# Substitutions in a nanobody directed at glutaredoxin

The target is glutaredoxin: MAGRLDRTIRHADFAPMAKIEMYTQPWCPYCDRARALLTRKGAAFEEKEAPNGSALRKEAQERSGRTSVPQIFIDGASIGGSDELAALDRAGKLDALLVG

The starting binder is a nanobody of 121 residues: QVQLVESGGGLVQAGGSLRLSCAASGFTVSDYMMGWYRQAPGKQRELVAAILEDGFTGYADFVKGRFTISRGNAKNTVYLQMNSLSVEDTAVYYCATSGPDGSNGDYYDYWGQGTQVTVSS

Modelled complex:
């Protein structure tokens, strides 16, 4: 059995991961659902706190065409919000997107 | 007309339990996000628990496993089971929903009038 002796752990060799960005805000149950789903999949993501009126909220709106959070991007492509992410998972399509 | 009516609050000893109810009319509770918030005197209203359309539940960190949100679709009611209550849980508890006319999901558009929970030491 190969030991876990350094930072180049062999498990990383089997997890090529898409770049995931999520715009969120505090007190956001749909954001919590999206986090939970991605965490369950073992997917790392960058979270960008984007309260209403902030520069990051405007950025999220420009990139997604929507005013709400969460807004999720996988490899730069707009996925939509928490409902859209959950729907992809229910359809069995999310895992392939997360690989990249 | 959307209405939310909270009940089940009251005076309880520390360590005790209460079950809050939020009876909804004008919409079906399983179709929208439902949440429980609380506001203690002099503090801002804060999220306690939420249940989403698909059954996902979320809790504030201070809940620490003591509270459970659920819904009873036959009674069109959302519940908050509160166990191991402490003095810090003393607050007015509000039920809220995004509702059928919902906003972009950032805000609850409909609120109940609240039910007082008072925990005595």
């Amino acid at each position: 059995m190969a030991g876990r002796l350094d930072r180049t752990i062999r498990h990383a060799d089997f997890a090529p991961m898409a770049k995931i960005e999520m715009y969120t805000q505090p007190w956001c149950p749909y954001c919590d659902r999206a986090r939970a789903l991605l965490t369950r999949k073992g997917a790392a993501f960058e979270e960008k706190e984007a309260p209403n009126g902030s520069a990051l909220r405007k950025e999220a709106q420009e990139r997604s065409g929507r005013t709400s959070v969460p807004q999720i991007f996988i490899d730069g492509a707009s996925i939509g919000g928490s409902d859209e992410l959950a729907a992809l998972d229910r359809a069995g399509k999310l895992d392939a997107l997360l690989v990249g | 007309q959307v209405q939310l009516v909270e009940s089940g609050g009251g005076l309880v000893q520390a360590g005790g339990s209460l079950r809050l109810s939020c009876a909804a009319s004008g919409f079906t509770v399983s179709d929208y996000m439902m949440g429980w918030y609380r506001q203690a005197p002099g503090k801002q209203r804060e999220l306690v628990a939420a249940i989403l359309e698909d059954g996902f539940t979320g809790y504030a960190d201070f809940v620490k496993g003591r509270f459970t949100i659920s819904r009873g679709n036959a009674k069109n009611t959302v519940y908050l089971q509160m166990n191991s209550l402490s003095v810090e849980d003393t607050a007015v508890y509000y039920c809220a929903t995004s509702g059928p006319d919902g906003s972009n999901g950032d805000y609850y558009d409909y609120w109940g009038q609240g039910t007082q929970v008072t925990v005595s030491s």

Residues are numbered sequentially along each chain, without an antibody numbering scheme. All structures and outcomes here come from a structural model, so they are plausible predictions that no measurement has confirmed.

The site centres on a target helix bearing Pro29, Tyr30, Cys31, Asp32, Arg33 and Ala36, bordered by loop residues including Gln25, Trp27, Cys28 and Ser68. The nanobody meets this helix with its second binding loop, CDR2, and with Met33 of CDR1. Its framework residues Glu46 and Leu47 rest against target Trp27, while CDR3 reaches the target's loops.

## Variant 1: Leu52 to Met and Phe56 to Val

In CDR2, Leu52 lies against target Pro29, Tyr30 and Arg33, and Phe56 covers target Asp32, Arg33 and Ala36. With methionine and valine in their places, predicted affinity falls. The model cannot place this variant reliably, and either substitution could be responsible.

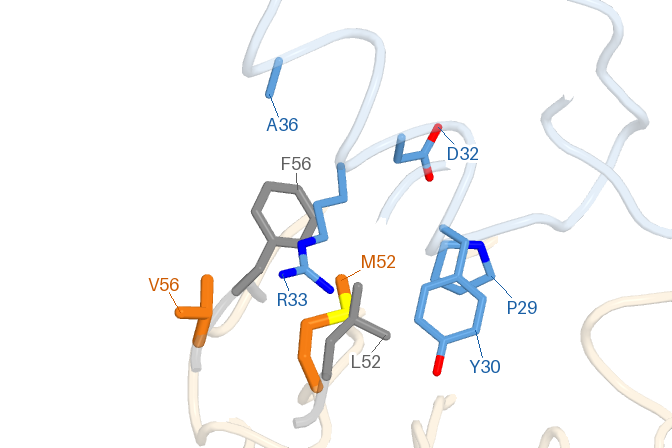
Leu52 to Met and Phe56 to Val, with old side chains gray, new ones orange, and target Pro29, Tyr30, Asp32, Arg33 and Ala36 blue. Each close-up shows one of several predicted models, with close polar atoms joined by dashes; the text follows the consensus of the predictions, so the two can differ.

## Variant 2: Leu52 to Asp and Phe56 to Ile

The same helix-facing residues of the starting design become aspartate and isoleucine. The predicted effect is negative, and the binding geometry is uncertain. Burying a charge and losing an aromatic ring are both plausible costs.

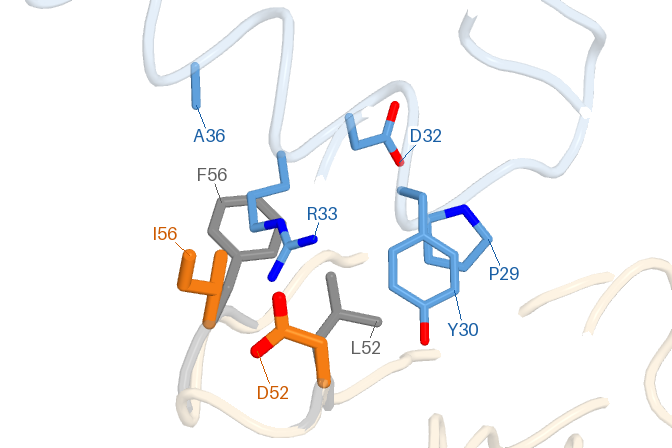
Leu52 to Asp and Phe56 to Ile, overlaid on the earlier pose beside target Pro29, Tyr30 and Arg33.

## Variant 3: Phe56 to Met

Methionine alone replaces the binder's ring over target Asp32, Arg33 and Ala36. Predicted affinity is lower. No dependable structure emerges, but a flexible chain may cover the helix less well than a flat, rigid ring.

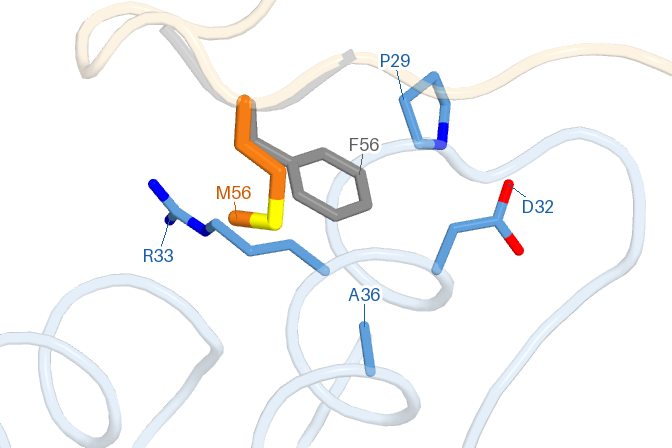
Phe56 to Met, overlaid on the earlier pose beside target Asp32, Arg33 and Ala36.

## Variant 4: Asp54 to Ser

Asp54 of CDR2, which forms a salt bridge with target Arg33, becomes serine. Predicted affinity falls sharply. The new contacts are uncertain, but a short, neutral serine cannot supply the charge pairing, which probably explains the loss.

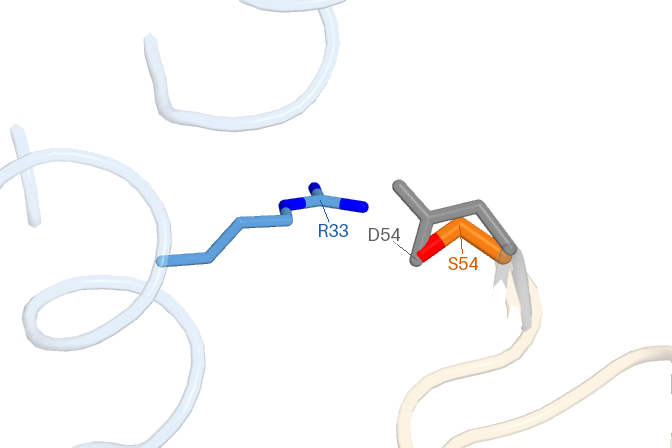
Asp54 to Ser, overlaid on the earlier pose beside target Arg33.

## Variant 5: Asn104 to Glu and Tyr108 to Val

In CDR3, Asn104 grazes target Thr67, and Tyr108 only just reaches target Pro29. When they become glutamate and valine, predicted affinity rises, making this the best design so far.

Glu104 rests against target Thr67 and hydrogen bonds to it, while Val108 makes no lasting contact. Elsewhere, binder Tyr37 gains a hydrogen bond to the backbone of target Trp27, binder Leu47 meets target Pro29, and the backbone of binder Gly105 bonds to target Arg57. The benefit may come from this wider settling, and neither substitution can be credited alone.

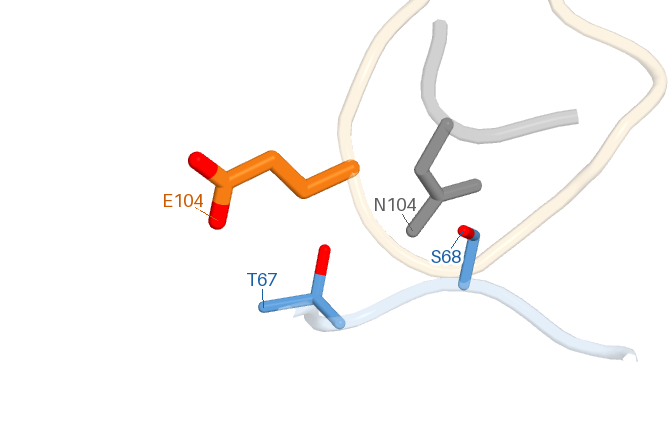
Asn104 to Glu beside target Thr67 and Ser68.

## Variant 6: Asp54 to Gln and Glu104 to Tyr

Glutamine replaces the binder's partner for target Arg33, and tyrosine its partner for target Thr67. Against variant 5, the predicted effect is strongly negative, with no reliable pose. Losing the salt bridge would fit variant 4, although the bulky tyrosine may contribute.

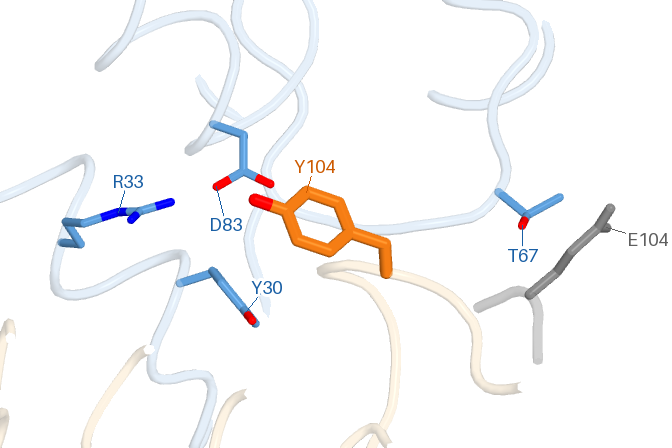
Glu104 to Tyr, overlaid on the earlier pose with target Tyr30, Arg33, Thr67 and Asp83.

## Variant 7: Glu104 to Thr

Here only binder Glu104, hydrogen bonded to target Thr67, changes, becoming threonine. Predicted affinity is essentially unchanged, and Glu104 stays. Threonine has no persistent target contact, which suggests that the hydrogen bond is worth little.

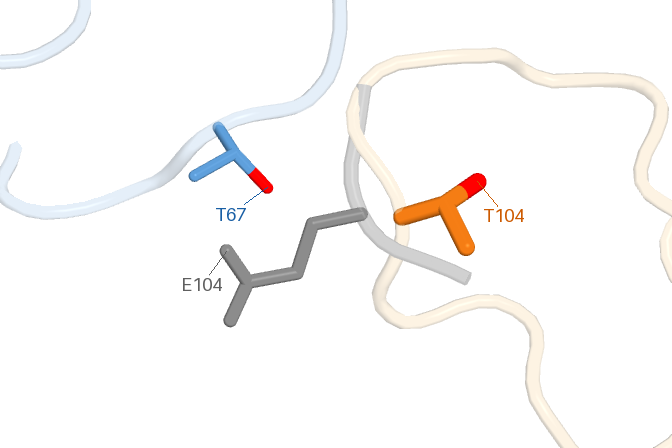
Glu104 to Thr beside target Thr67.

## Variant 8: Ala50 to Tyr and Phe56 to Tyr

Tyrosines replace two CDR2 residues: Ala50, which touches target Pro29, and Phe56, which spans target Asp32, Arg33 and Ala36. Predicted affinity is much lower.

Tyr50 still touches target Pro29 and adds a hydrogen bond to Asp32, but Tyr56 retains only target Arg33. The added bulk may push the ring at 56 out of place, at a cost that the new bond does not repay.

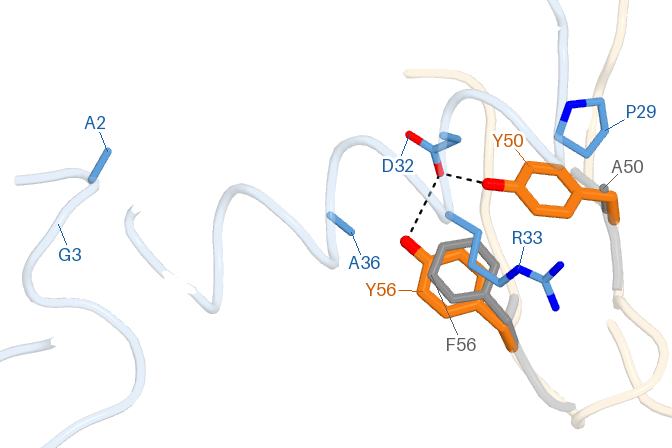
Ala50 to Tyr and Phe56 to Tyr beside target Pro29, Asp32, Arg33 and Ala36.

## Variant 9: Leu52 to Asp and Tyr59 to Gly

Binder Leu52, against target Pro29, Tyr30 and Arg33, becomes aspartate, while Tyr59, a CDR2 residue without a stable target contact, becomes glycine. Predicted affinity falls steeply, and the complex is poorly defined. Aspartate probably suits the nonpolar patch badly, and glycine may loosen the backbone.

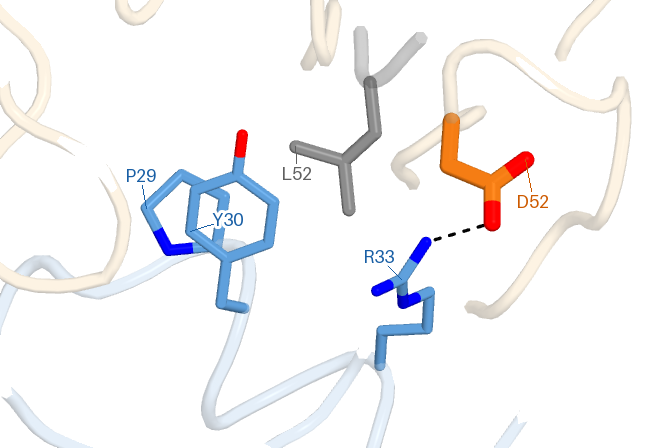
Leu52 to Asp beside target Pro29, Tyr30 and Arg33.

## Variant 10: Glu53 to Val and Phe56 to Met

Glu53 of CDR2 leans on target Tyr30 and hydrogen bonds to it. It becomes valine, and the helix-covering Phe56 becomes methionine. The predicted effect is strongly negative, and the model settles on no clear arrangement. Met56 is already unfavorable alone, and valine's inability to keep the hydrogen bond may add to the cost.

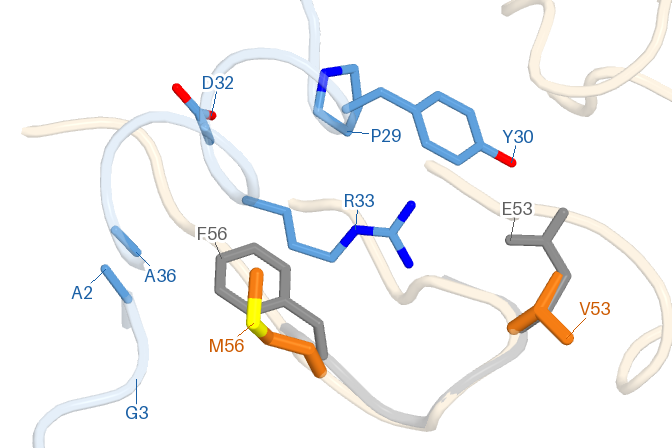
Glu53 to Val and Phe56 to Met, overlaid on the earlier pose near target Tyr30, Asp32, Arg33 and Ala36.

## Variant 11: Gly58 to Ser

Gly58 of CDR2, which makes no consistent contact with the target, becomes serine. Predicted affinity is higher, and this replaces variant 5 as the best design so far.

Ser58 fits against target Pro29 and Asp32 and hydrogen bonds to the latter, apparently filling a small gap with a suitable donor. The gain comes even though binder Tyr37 loses its bond to target Trp27 and binder Glu104 leaves target Thr67.

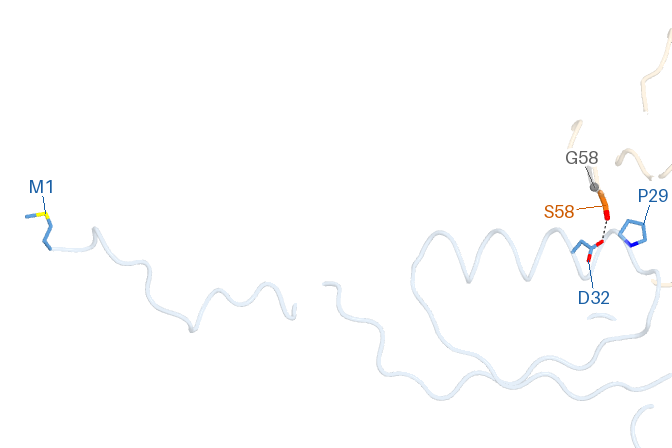
Gly58 to Ser beside target Pro29 and Asp32.

## Variant 12: Met33 to Thr

Binder Met33, which lies against target Tyr30, becomes threonine. Relative to variant 11, predicted affinity falls. Thr33 hydrogen bonds to that tyrosine, while binder Glu46 loses target Trp27 and binder Asp106 loses target Ser68. A polar bond seems a poor exchange for nonpolar packing here.

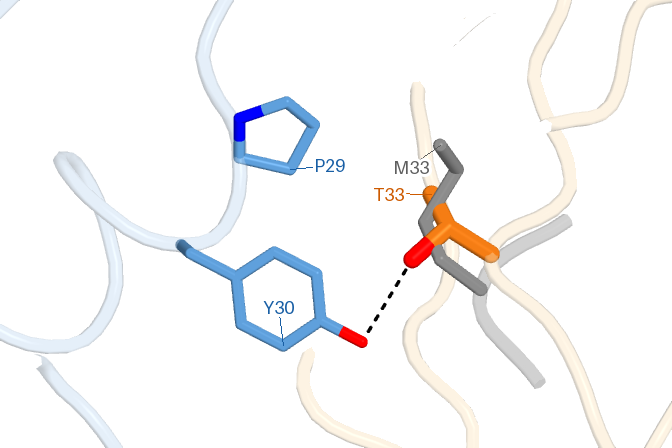
Met33 to Thr beside target Pro29 and Tyr30.

## Variant 13: Met33 to Leu and Tyr107 to Arg

Leucine replaces binder Met33 next to target Tyr30, and arginine replaces Tyr107 of CDR3, which brushes target Gln25. The predicted effect is positive, and both substitutions join the best design so far.

Leu33 reaches target Pro29 as well as Tyr30. Arg107 has no lasting contact, and binder Asp106 parts from target Ser68. Broader nonpolar packing by leucine is a reasonable explanation, though neither substitution is tested alone.

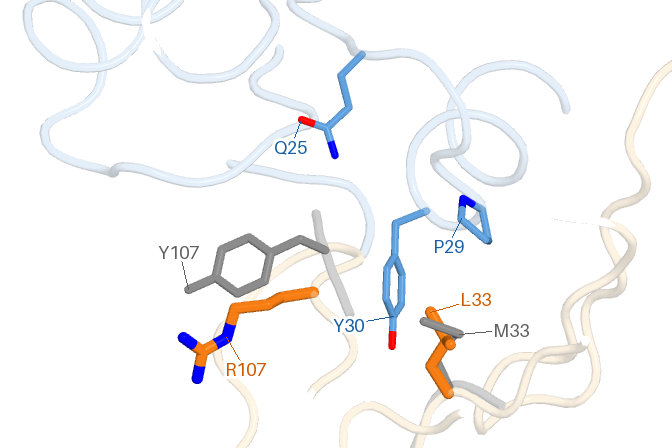
Met33 to Leu and Tyr107 to Arg beside target Gln25, Pro29 and Tyr30.

## Variant 14: Phe56 to Trp

Binder Phe56, over target Asp32, Arg33 and Ala36, becomes tryptophan. Predicted affinity is far lower than for variant 13. Trp56 loses target Ala36, while binder Asp106 gains a salt bridge to target Arg57 and contact with Val69. The larger ring may shift the binder, although the contacts alone do not explain so large a loss.

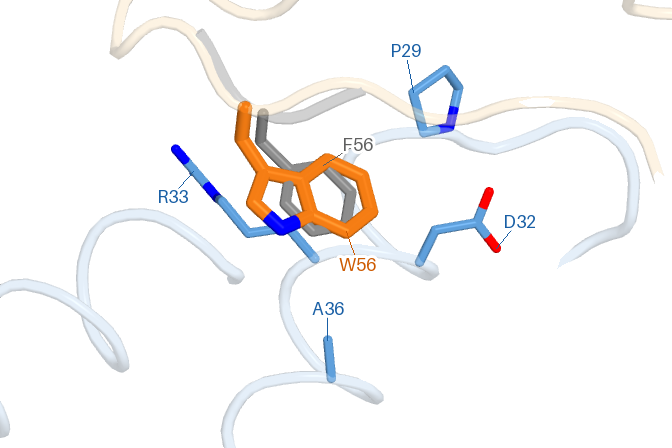
Phe56 to Trp beside target Asp32, Arg33 and Ala36.

## Variant 15: Gly105 to Val

Gly105 of CDR3, in marginal contact with target Tyr30 and Ser68, becomes valine. The predicted effect is neutral, so glycine stays. Valine finds no regular partner on the target and presumably neither helps nor obstructs.

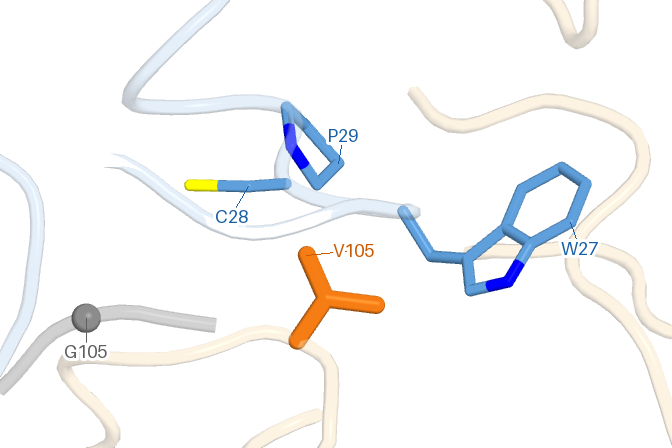
Gly105 to Val near target Trp27, Cys28 and Pro29, with the old binder overlaid on the new pose.

## Variant 16: Leu52 to Asn and Ser58 to Arg

Asparagine replaces binder Leu52 against target Pro29, Tyr30 and Arg33, and arginine replaces binder Ser58, the partner of target Asp32. Predicted affinity falls greatly, leaving no trustworthy pose. Asparagine may be too polar for its patch, and arginine too long for its gap despite the complementary charge.

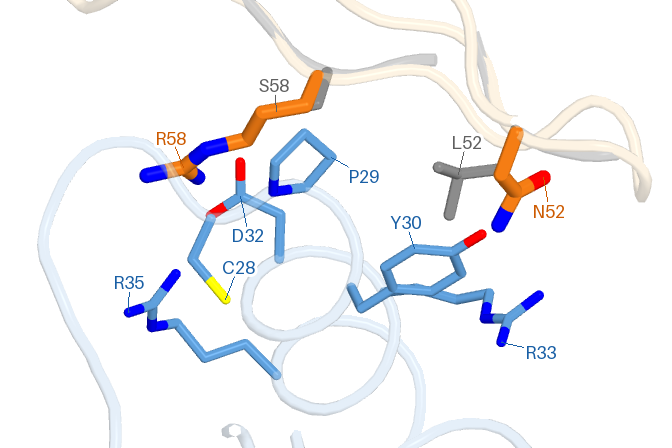
Leu52 to Asn and Ser58 to Arg, overlaid on the earlier pose beside target Pro29, Tyr30, Asp32 and Arg33.

## Variant 17: Leu52 to Asp

Binder Leu52, seated among target Pro29, Tyr30 and Arg33, now becomes aspartate with no other change. The predicted effect is strongly negative. The new contacts cannot be assigned, but stripping water from a carboxylate probably costs more than any attraction to target Arg33 returns.

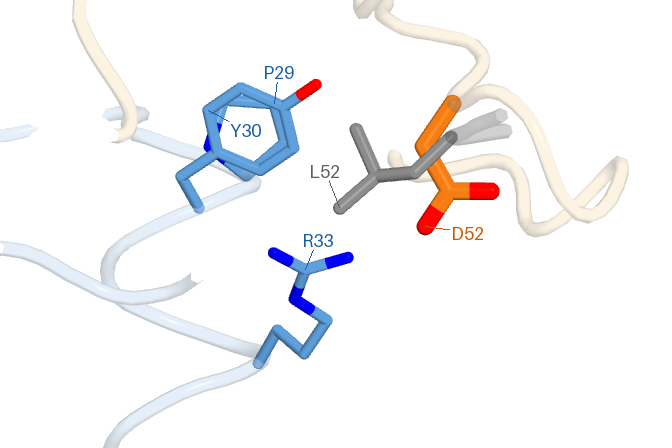
Leu52 to Asp with target Pro29, Tyr30 and Arg33.

## Variant 18: Ser58 to Asp and Asp106 to Phe

Binder Ser58 hydrogen bonds to target Asp32, while Asp106 of CDR3 lies along target Cys28, Pro29 and Tyr30 and bonds to that tyrosine's backbone. With aspartate at 58 and phenylalanine at 106, predicted affinity is much lower.

Asp58 brings a like charge close to target Asp32. Phe106 extends to target Gln25 and Trp27 but forfeits the backbone bond. Repulsion, the missing bond or both probably outweigh the extra packing.

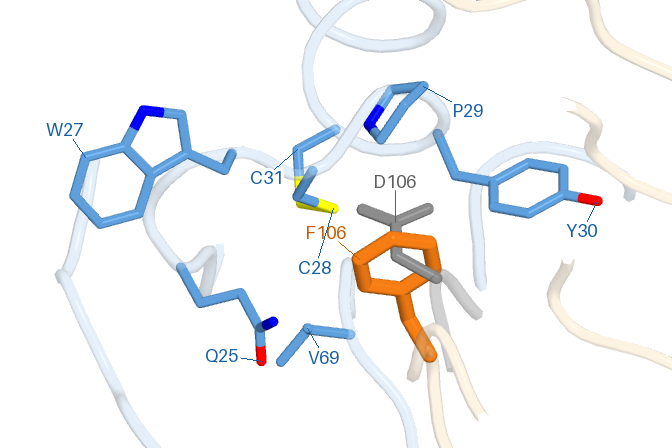
Asp106 to Phe beside target Gln25, Trp27, Cys28, Pro29 and Tyr30.

## Variant 19: Asp54 to Tyr and Phe56 to Tyr

Binder Asp54 pairs with target Arg33, and binder Phe56 covers that arginine and its helix neighbors. When both become tyrosine, predicted affinity falls sharply. The pose is uncertain, but the result fits the other variants that remove the charge at 54 or alter the ring at 56.

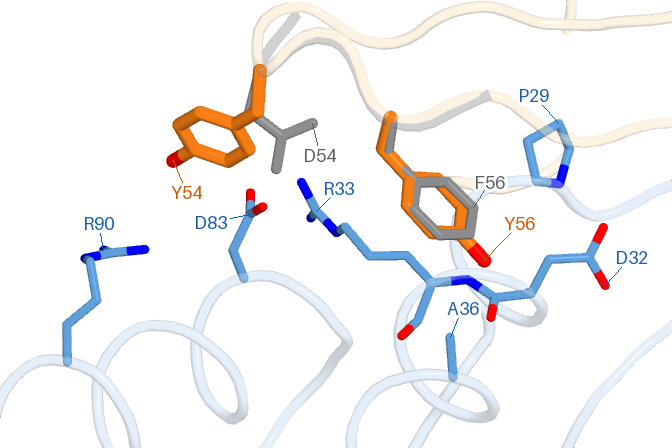
Asp54 to Tyr and Phe56 to Tyr, overlaid on the earlier pose near target Asp32, Arg33 and Ala36.

## Met33 to Leu, Gly58 to Ser, Asn104 to Glu, Tyr107 to Arg and Tyr108 to Val together

Variant 13, which carries these substitutions, is the best design overall. Its interface is modelled with confidence, and its predicted affinity is far higher than that of the starting design.

Its sequence is: QVQLVESGGGLVQAGGSLRLSCAASGFTVSDYLMGWYRQAPGKQRELVAAILEDGFTSYADFVKGRFTISRGNAKNTVYLQMNSLSVEDTAVYYCATSGPDGSEGDRVDYWGQGTQVTVSS

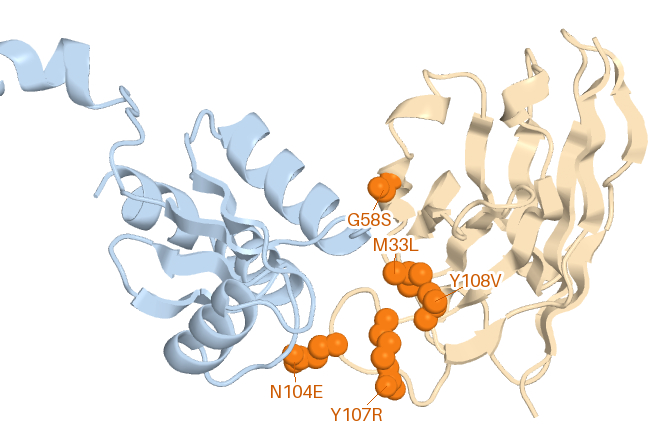
The whole final complex, with glutaredoxin pale blue, the nanobody pale orange and side chains that differ from the start as orange spheres.

## What this target wants from a binder

The predictions favor a binder whose CDR2 closely fits the target helix. It has a nonpolar leucine at 52 against target Pro29 and Tyr30, an aspartate at 54 paired with target Arg33, and a phenylalanine at 56 reaching target Ala36. A small hydrogen bond donor, serine, suits position 58 opposite target Asp32.

With less direct evidence, they also favor a nonpolar side chain at binder position 33, a small one at 50, and Glu53 and Asp106 hydrogen bonded to target Tyr30. Framework residues Glu46 and Leu47 cover target Trp27 but are not varied. Binder positions 104 and 105 appear more tolerant.

The changes to avoid, on these predictions, are a negative charge at 52, loss of the charge at 54, and either smaller or larger side chains at 56. Bulk at 50 and a long or acidic residue at 58 are also suspect, although these appear only alongside other substitutions.